Sequential mutation of a nanobody against a T9SS C-terminal target domain

Target, T9SS C-terminal target domain-containing protein from Ignavibacteriales: MFIDDIELSMDVSSDVRDDVNINSFELKQNYPNPFNPSTVISYSIPQNAFVTLKVYNILGNEVSTLVNEQKAAGNYSVTFNASQLSTGIYFYTLQSGNYSETKKLILMK
Starting nanobody (VHH): QVQLVETGGGLVQPGGSLRLSCTASGFTFSKNVLTWYRQAPGKQRELVAVIDSDGSFKNYTDSVRGRFTISRDNTKNMVYLQMNSLKPEDTAVYYCNVFGWGSWGQGTQVTVSS

Here is the predicted structure of the unmutated complex.
Amino acid sequence: MFIDDIELSMDVSSDVRDDVNINSFELKQNYPNPFNPSTVISYSIPQNAFVTLKVYNILGNEVSTLVNEQKAAGNYSVTFNASQLSTGIYFYTLQSGNYSETKKLILMK
Amino acid sequence: QVQLVETGGGLVQPGGSLRLSCTASGFTFSKNVLTWYRQAPGKQRELVAVIDSDGSFKNYTDSVRGRFTISRDNTKNMVYLQMNSLKPEDTAVYYCNVFGWGSWGQGTQVTVSS
């Protein structure tokens, strides 16, 4: 057991504030939107959980998997590169356990 | 608990109309894109219609475009499918879902008799 840990008086305040501020799953609108051919999707994970973030076309077919792994609590960003996809509307879904949230993104090549 | 409950199916003659209703509990309804799928005997389940979280975007599979209308009421946590000009080819079990979700309700049977 290691006790000489991060609780030093000067260096831990920002990490503690970030952790305290993450109390729920959140999926943010991608930026830029519309985009060509890359956009950034940001999301928050409130506790260690298995998380998927997938992109679908308007017919419901999965076209990309951006996240499919166990994630610790935190704020995250991932780049979606759509260089091989056609101009149009797509959906991206963040899921973990019973949490699910979907937003729309607009690819304009 | 996540639950998907579809209602409103029945037996109708060709040219008739039905309105399907659905609740999707256990999700934050207003944060999700809602869908209708159908599965005819011996076929794979297919997307019929989609409506985004505030209802501003709707899309349909080609075979139902102009005949079916998807709508939602976020105050009642309801999604609907108005089906007009029904054809025997529309015979299927209809399911609602939250977009991207991997579990299904019981569905509601729609039968269009020839």

Domains of this family typically mark proteins for export through the type IX secretion system. Numbering ran sequentially along each chain shown. All structures and all verdicts on binding were computed from modelled interfaces; none was measured.

The modelled site combined a target strand, Ser100 to Lys104, with a loop, Asn57 to Gly60, and the hydrophobic side chains of Ile89 and Phe91. It therefore offered greasy surface, exposed backbone and charges of both signs, negative at Glu101 and positive at Lys103 and Lys104. In the starting nanobody, CDR1 lay along the strand: Lys31 paired backbone to backbone with target Thr102, and Asn32 hydrogen-bonded to the backbone of Ser100. In CDR2, Asp52 formed a salt bridge with Lys104, while Phe57 covered Ile58, Ile89 and Phe91. In CDR3, Phe99 rested on Tyr56, Gly60 and Phe91.

Each round mutated the incumbent, the best design so far. A variant became the incumbent only if it was predicted to be better; otherwise its mutations were dropped.

Round 1. V33P in CDR1 and F57W in CDR2 were introduced together, and the variant ranked better, becoming the incumbent. Pro33 kept the contacts of Val33 with target Phe91 and Thr102. Trp57 still covered Ile58, Ile89 and Phe91, though it gave up Lys104. Asn32 gained a hydrogen bond to Thr102. The broad aromatic surface of tryptophan probably suited this hydrophobic patch, but the two mutations were not separated.

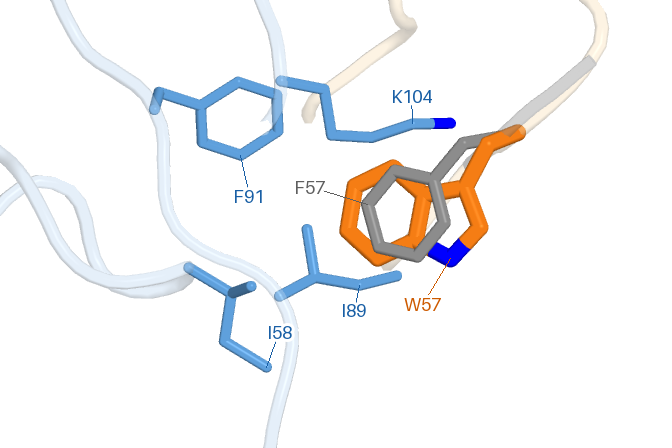
Close-up of F57W, with the old side chain in gray, the new one in orange and target residues Ile58, Ile89, Phe91 and Lys104 in blue. Only one of the repeated predictions is pictured each time, with dashes for its possible hydrogen bonds; only those that persist from model to model count as bonds in the text.

Round 2. G26F, N32Q and P33S in CDR1 were combined with D52N in CDR2. The variant was a much poorer predicted binder, and the incumbent stayed. The whole pose shifted. Gln32 now reached the backbone of target Asn98 as well as Ser100, and Ser33 formed new hydrogen bonds along the strand, yet Pro33's contact with Phe91 and Asp52's salt bridge with Lys104 both disappeared. The new polar contacts presumably did not repay those losses; which mutation did most harm is unknown.

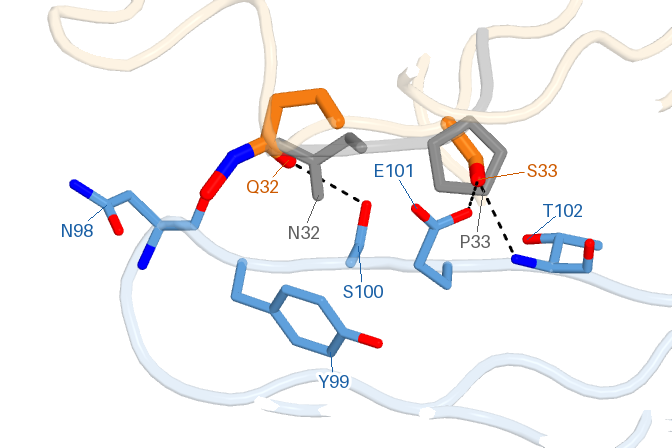
Close-up of N32Q and P33S, the old binder laid onto the new pose, with target residues Asn98, Tyr99, Ser100, Glu101 and Thr102.

Round 3. N32F in CDR1 and S53D in CDR2 were predicted to destabilize the complex strongly, so the incumbent was retained. The model could not place this variant with confidence, and its new contacts cannot be read. Beforehand, Asn32 had hydrogen-bonded to target Ser100 and Thr102, whereas Ser53 had no lasting contact. Phenylalanine's side chain cannot form such hydrogen bonds, which may have contributed.

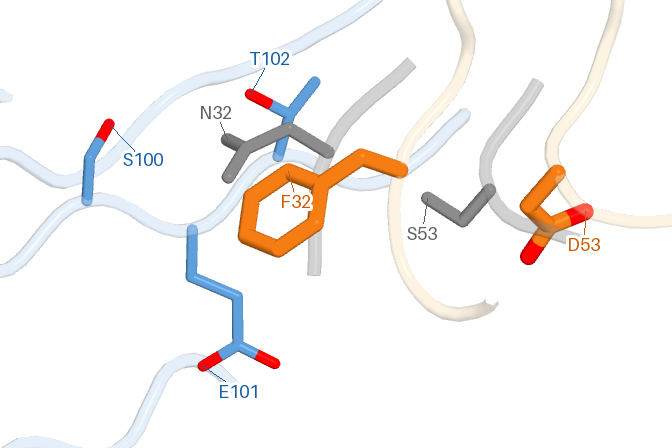
Close-up of N32F and S53D beside target residues Ser100, Glu101 and Thr102.

Round 4. With F27I in CDR1 and D52N in CDR2, the variant ranked far worse than the incumbent, which was kept. Ile27 still touched target Ser100, as Phe27 had. Asn52, by contrast, held no steady contact where Asp52 had bridged to Lys104. Asparagine carries no charge, so the lost attraction to that lysine is a plausible part of the cost.

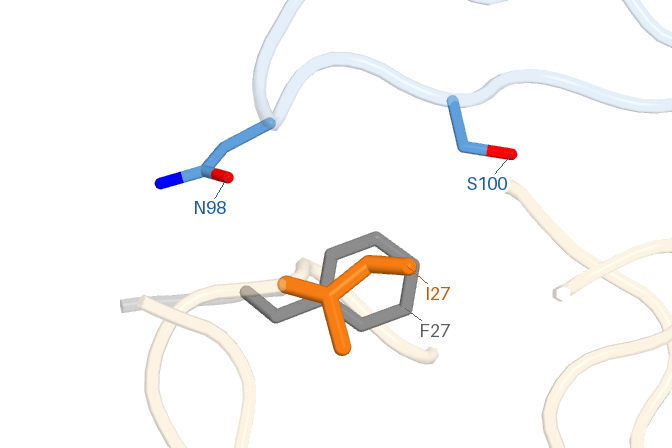
Close-up of F27I with target residues Asn98 and Ser100.

Round 5. K31H in CDR1 was paired with G100L in CDR3, giving a poorer predicted binder that did not displace the incumbent. His31 preserved both the contact with target Glu101 and the backbone pairing with Thr102, and Leu100 gained Gly60. Elsewhere, Val2 and Phe27 let go of Asn98 and Ser100, and Phe99 lost its backbone hydrogen bond to Gln95. These scattered losses do not clearly account for the result.

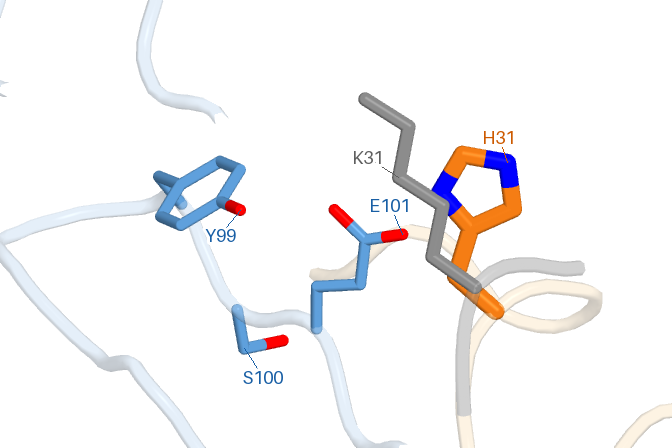
Close-up of K31H with target residues Tyr99, Ser100 and Glu101.

Round 6. P33L in CDR1 and F99Y in CDR3 together were predicted to destabilize the complex by a wide margin; the incumbent stood. Leu33 matched proline's contacts with target Phe91 and Thr102. Tyr99 gained a hydrogen bond to the backbone of Ile58 but lost Tyr56 and the backbone bond to Gln95. The salt bridge from Asp52 to Lys104 also vanished, and losing that charge pairing may have outweighed the gain.

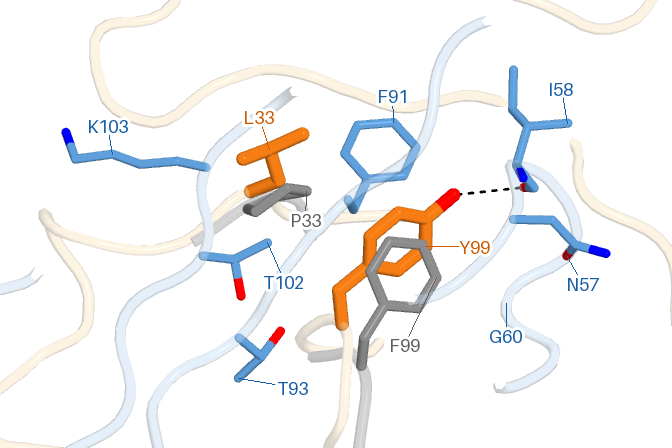
Close-up of F99Y and P33L with target residues Asn57, Ile58, Gly60, Phe91, Thr93, Thr102 and Lys103.

Round 7. D52Y and S53N, neighbors in CDR2, ranked better and became the incumbent. Tyr52 gave up aspartate's salt bridge with target Lys104, but lay against Phe91, Lys103 and Lys104 and hydrogen-bonded to the backbone of Lys104. Asn53, where serine had made no steady contact, reached the backbone of Thr102. Tyrosine probably suited the spot because it is both aromatic and able to hydrogen-bond, though Asn53 may share the credit.

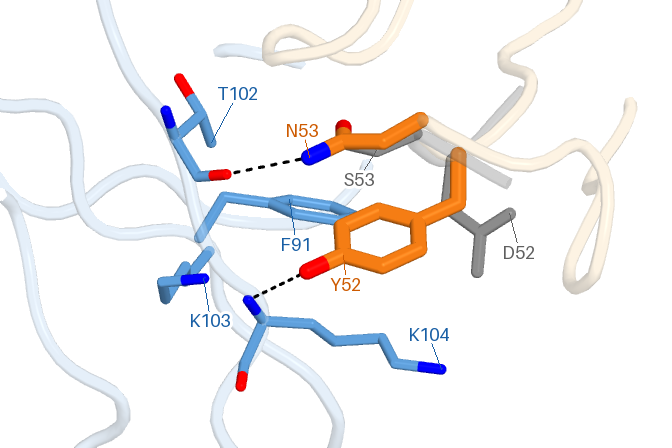
Close-up of D52Y and S53N with target residues Phe91, Thr102, Lys103 and Lys104.

Round 8. N32S in CDR1 and Y52G in CDR2 made a much poorer predicted binder, leaving the incumbent in place. Ser32 only grazed target Ser100, Glu101 and Thr102, without asparagine's hydrogen bonds. Gly52 touched nothing steadily, and Asn53 lost its bond to the backbone of Thr102. Glycine has no side chain to replace tyrosine's contacts, a likely part of the penalty.

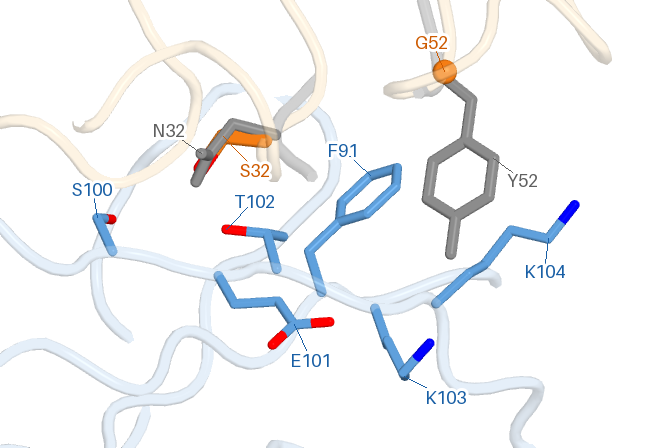
Close-up of N32S and Y52G with target residues Phe91, Ser100, Glu101, Thr102, Lys103 and Lys104.

Round 9. K31T in CDR1 and Y52F in CDR2 ranked far worse, and the incumbent remained. Thr31 kept the strand pairing with target Thr102 and even added a hydrogen bond to the backbone of Ser100. Phe52 still covered Phe91 and Lys104, but lost Lys103 and the hydrogen bond to the backbone of Lys104. Phenylalanine lacks tyrosine's hydroxyl, which may explain part of the drop.

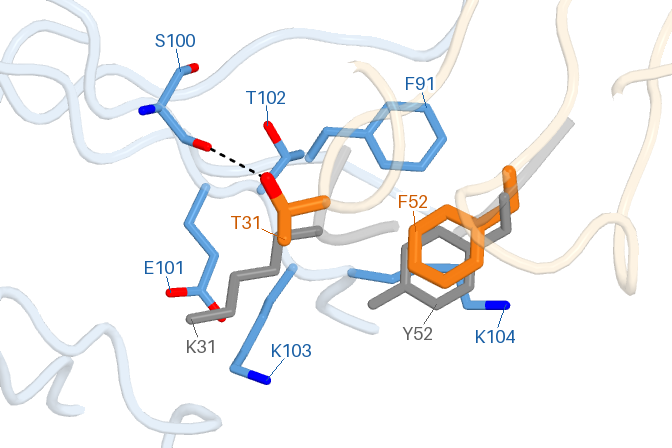
Close-up of Y52F and K31T with target residues Phe91, Ser100, Glu101, Thr102, Lys103 and Lys104.

Round 10. N32S returned in CDR1, now with F99L in CDR3, and the pair was predicted to destabilize the complex greatly. The incumbent was unchanged. Ser32 merely brushed target Ser100. Leu99 kept Phe91 but lost Tyr56, Gly60 and the backbone hydrogen bond to Gln95. Leucine is smaller than phenylalanine and not aromatic, so it probably filled this region less well.

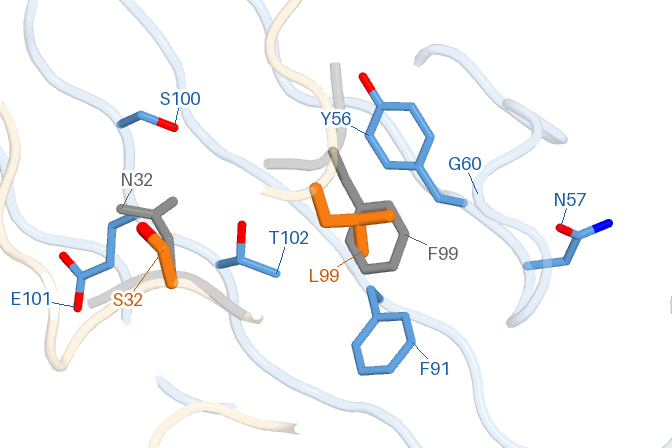
Close-up of F99L and N32S with target residues Tyr56, Asn57, Gly60, Phe91, Ser100, Glu101 and Thr102.

Round 11. Y52E and N59D, both in CDR2, gave a variant that ranked worse, so the incumbent held. Glu52 formed a salt bridge with target Lys104 but abandoned Phe91 and Lys103. Asp59, like Asn59, only skimmed Ile58. An attractive charge alone apparently did not replace the aromatic surface of tyrosine.

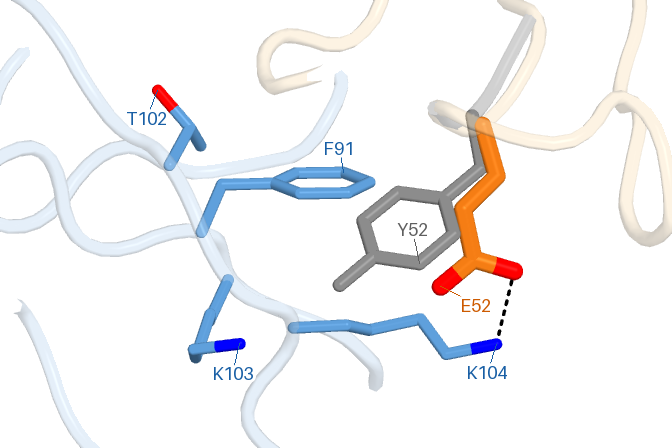
Close-up of Y52E with target residues Phe91, Thr102, Lys103 and Lys104.

Round 12. N32R and L34M, both in CDR1, were predicted to stabilize the complex, and the variant became the incumbent. Arg32 kept hydrogen bonds to target Ser100 and Thr102 and added contact with Glu101, while losing the bond to the backbone of Ser100. Position 34 touched nothing before or after. Arginine's length and positive charge plausibly suited the neighborhood of Glu101, though L34M was not tested apart.

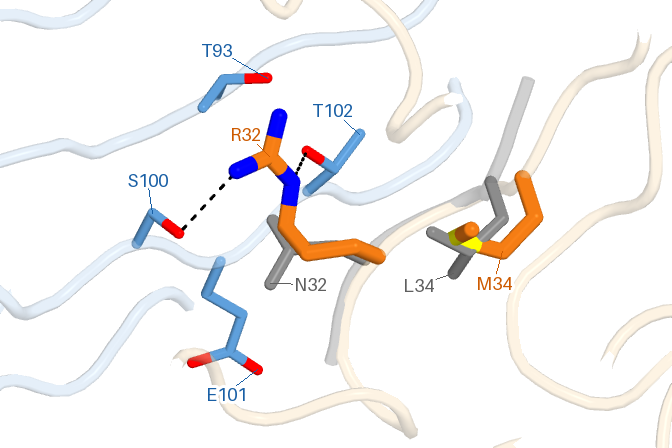
Close-up of N32R and L34M with target residues Thr93, Ser100, Glu101 and Thr102.

Round 13. R32M in CDR1 and F99N in CDR3 yielded a poorer predicted binder, and the incumbent was kept. Met32 lay against target Thr93, Ser100, Glu101 and Thr102 but made no hydrogen bonds. Asn99 only grazed Tyr56, Gly60 and Phe91, which Phe99 had covered firmly. A small polar side chain was probably a weak substitute there.

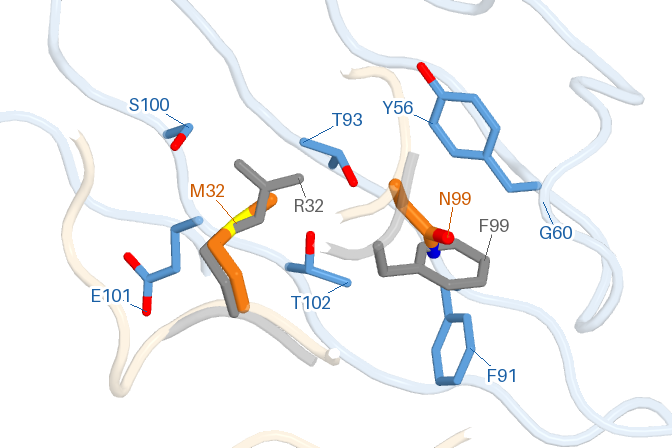
Close-up of R32M and F99N with target residues Tyr56, Gly60, Phe91, Thr93, Ser100, Glu101 and Thr102.

Round 14. V50L, Y52R and N59H in CDR2 were joined by F99L in CDR3. The variant ranked far worse, and the incumbent stayed. No trustworthy placement emerged, so only the earlier contacts are informative: Tyr52 on target Phe91, Lys103 and Lys104, and Phe99 on Tyr56, Ile58, Gly60 and Phe91. Arginine at 52 would bring positive charge toward two lysines, a possible source of repulsion.

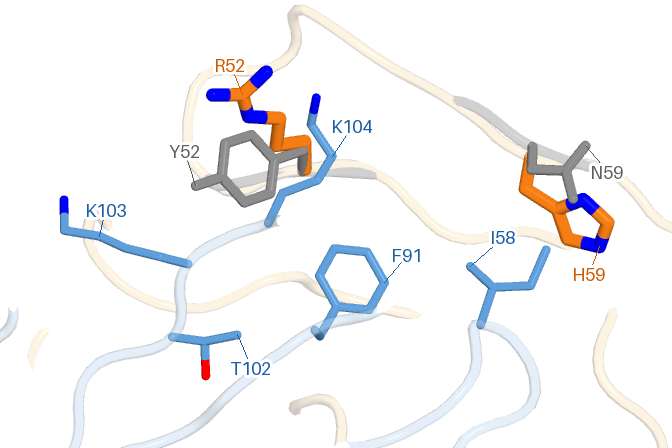
Close-up of Y52R and N59H, the variant laid onto the earlier design's pose, with target residues Ile58, Phe91, Thr102, Lys103 and Lys104.

Round 15. W57D in CDR2 and F99T in CDR3 were predicted to destabilize the complex severely; the incumbent was retained. Asp57 formed a salt bridge with target Lys104 but left Ile58, Ile89 and Phe91 uncovered, and Thr99 barely met Gly60. Replacing two large aromatics with small polar side chains likely cost much of the hydrophobic contact.

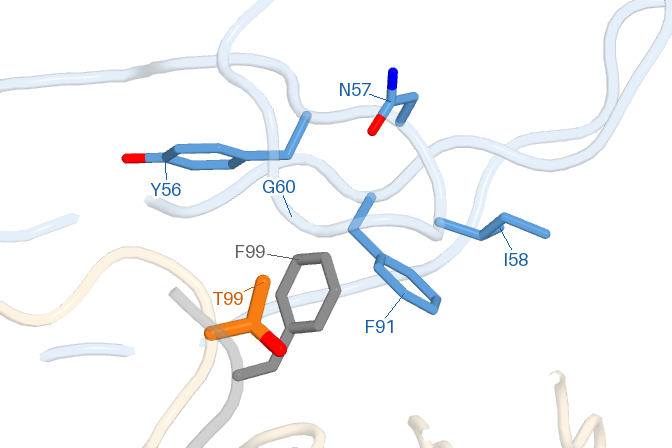
Close-up of F99T with target residues Tyr56, Asn57, Ile58, Gly60 and Phe91.

Round 16. K31L in CDR1 was combined with G100L, W101G and G102S in CDR3, and this better predicted binder became the incumbent. Leu31 gave up lysine's salt bridge with target Glu101 but kept its contact there and the backbone pairing with Thr102. Leu100 newly covered Tyr56, Gly60 and Thr93. Trp101 had only skimmed Gln95, and neither Gly101 nor Ser102 made steady contact. Leu100's added hydrophobic contact may have helped, but the mutations were not separated.

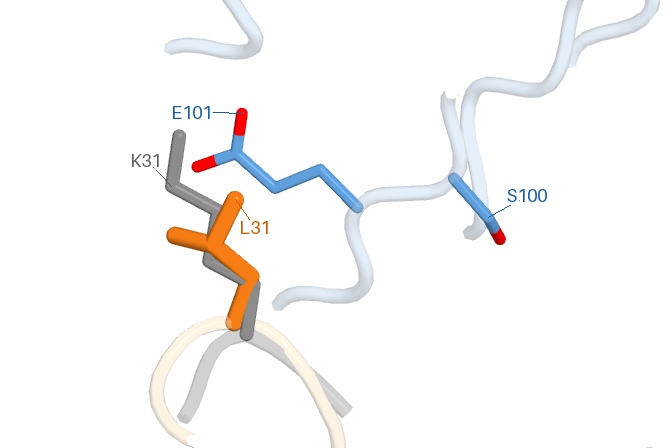
Close-up of K31L with target residues Ser100 and Glu101.

Round 17. L31I in CDR1 and Y52T in CDR2 ranked far worse, and the incumbent was kept. The model again gave no dependable placement. Tyr52 had supplied contacts with target Phe91, Lys103 and Lys104; threonine is smaller and lacks an aromatic ring, so it probably could not replace them. The share due to Ile31 is unresolved.

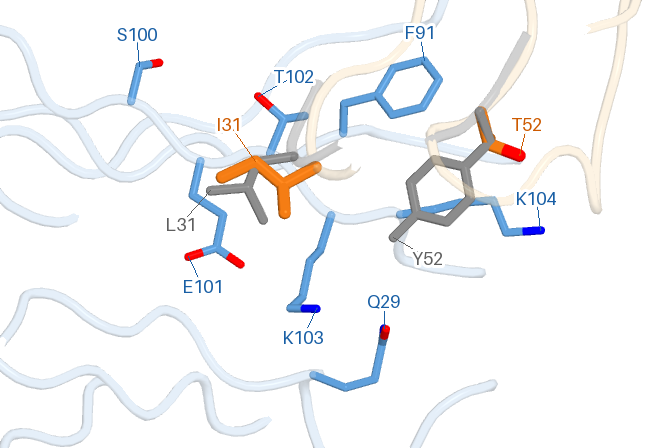
Close-up of Y52T and L31I with target residues Gln29, Phe91, Ser100, Glu101, Thr102, Lys103 and Lys104.

Round 18. L31I was tried again in CDR1, with L100F in CDR3, and the result was a much poorer predicted binder that left the incumbent standing. Ile31 retained leucine's contact with target Glu101 and its backbone pairing with Thr102. Phe100 kept Tyr56 and Thr93 but lost Gly60, while Phe99 moved from Tyr56 to Leu59 and Asn59 lost Ile58. These modest changes do not explain so large a drop.

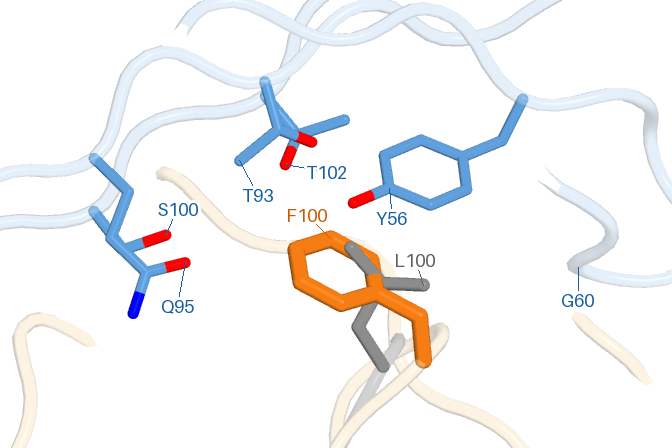
Close-up of L100F with target residues Tyr56, Gly60, Thr93, Gln95, Ser100 and Thr102.

The best design overall was the round 16 variant, predicted to bind far better than the starting nanobody, with a confidently modelled interface.

Final nanobody: QVQLVETGGGLVQPGGSLRLSCTASGFTFSLRPMTWYRQAPGKQRELVAVIYNDGSWKNYTDSVRGRFTISRDNTKNMVYLQMNSLKPEDTAVYYCNVFLGSSWGQGTQVTVSS

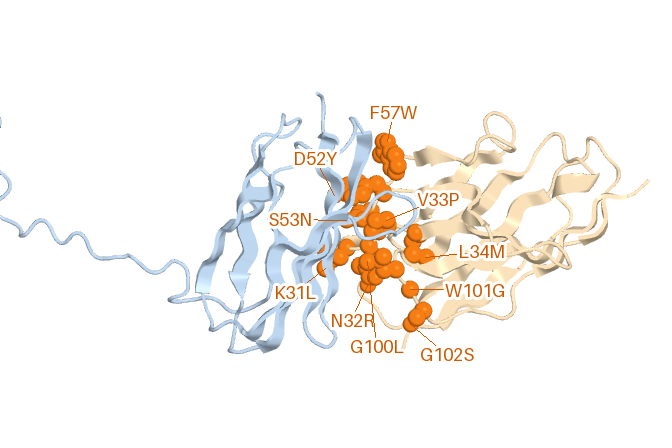
The whole final complex, with the target in pale blue, the binder in pale orange and the side chains that differ from the start as orange spheres.

For this target, the predictions favored a binder that paired with the strand and covered the hydrophobic surface beside it. Position 52 gave the most consistent lesson: tyrosine, aromatic and able to hydrogen-bond, was favored over every replacement tried, whether glycine, phenylalanine, glutamate, arginine or threonine. At 57, a large aromatic was favored, tryptophan above all, to cover Ile58, Ile89 and Phe91. Phenylalanine at 99 was never bettered; tyrosine, leucine, asparagine and threonine all appeared in poorer variants.

In CDR1, position 32 favored a long side chain that could hydrogen-bond near Ser100 and Glu101, with arginine in the best design. Proline at 33 accompanied a gain, and serine and leucine there accompanied losses. Leucine at 31 came with a gain and isoleucine with two large losses, although the backbone pairing survived wherever the pose was reliable. Leucine at 100 appeared in both a poorer and a better variant, so its value depended on its companions or remains unclear.

The predictions advise against small or purely charged side chains at 52 and 57, and against trimming the aromatic at 99. Because every round changed more than one residue, these remain inferences about positions, not proven effects of single mutations.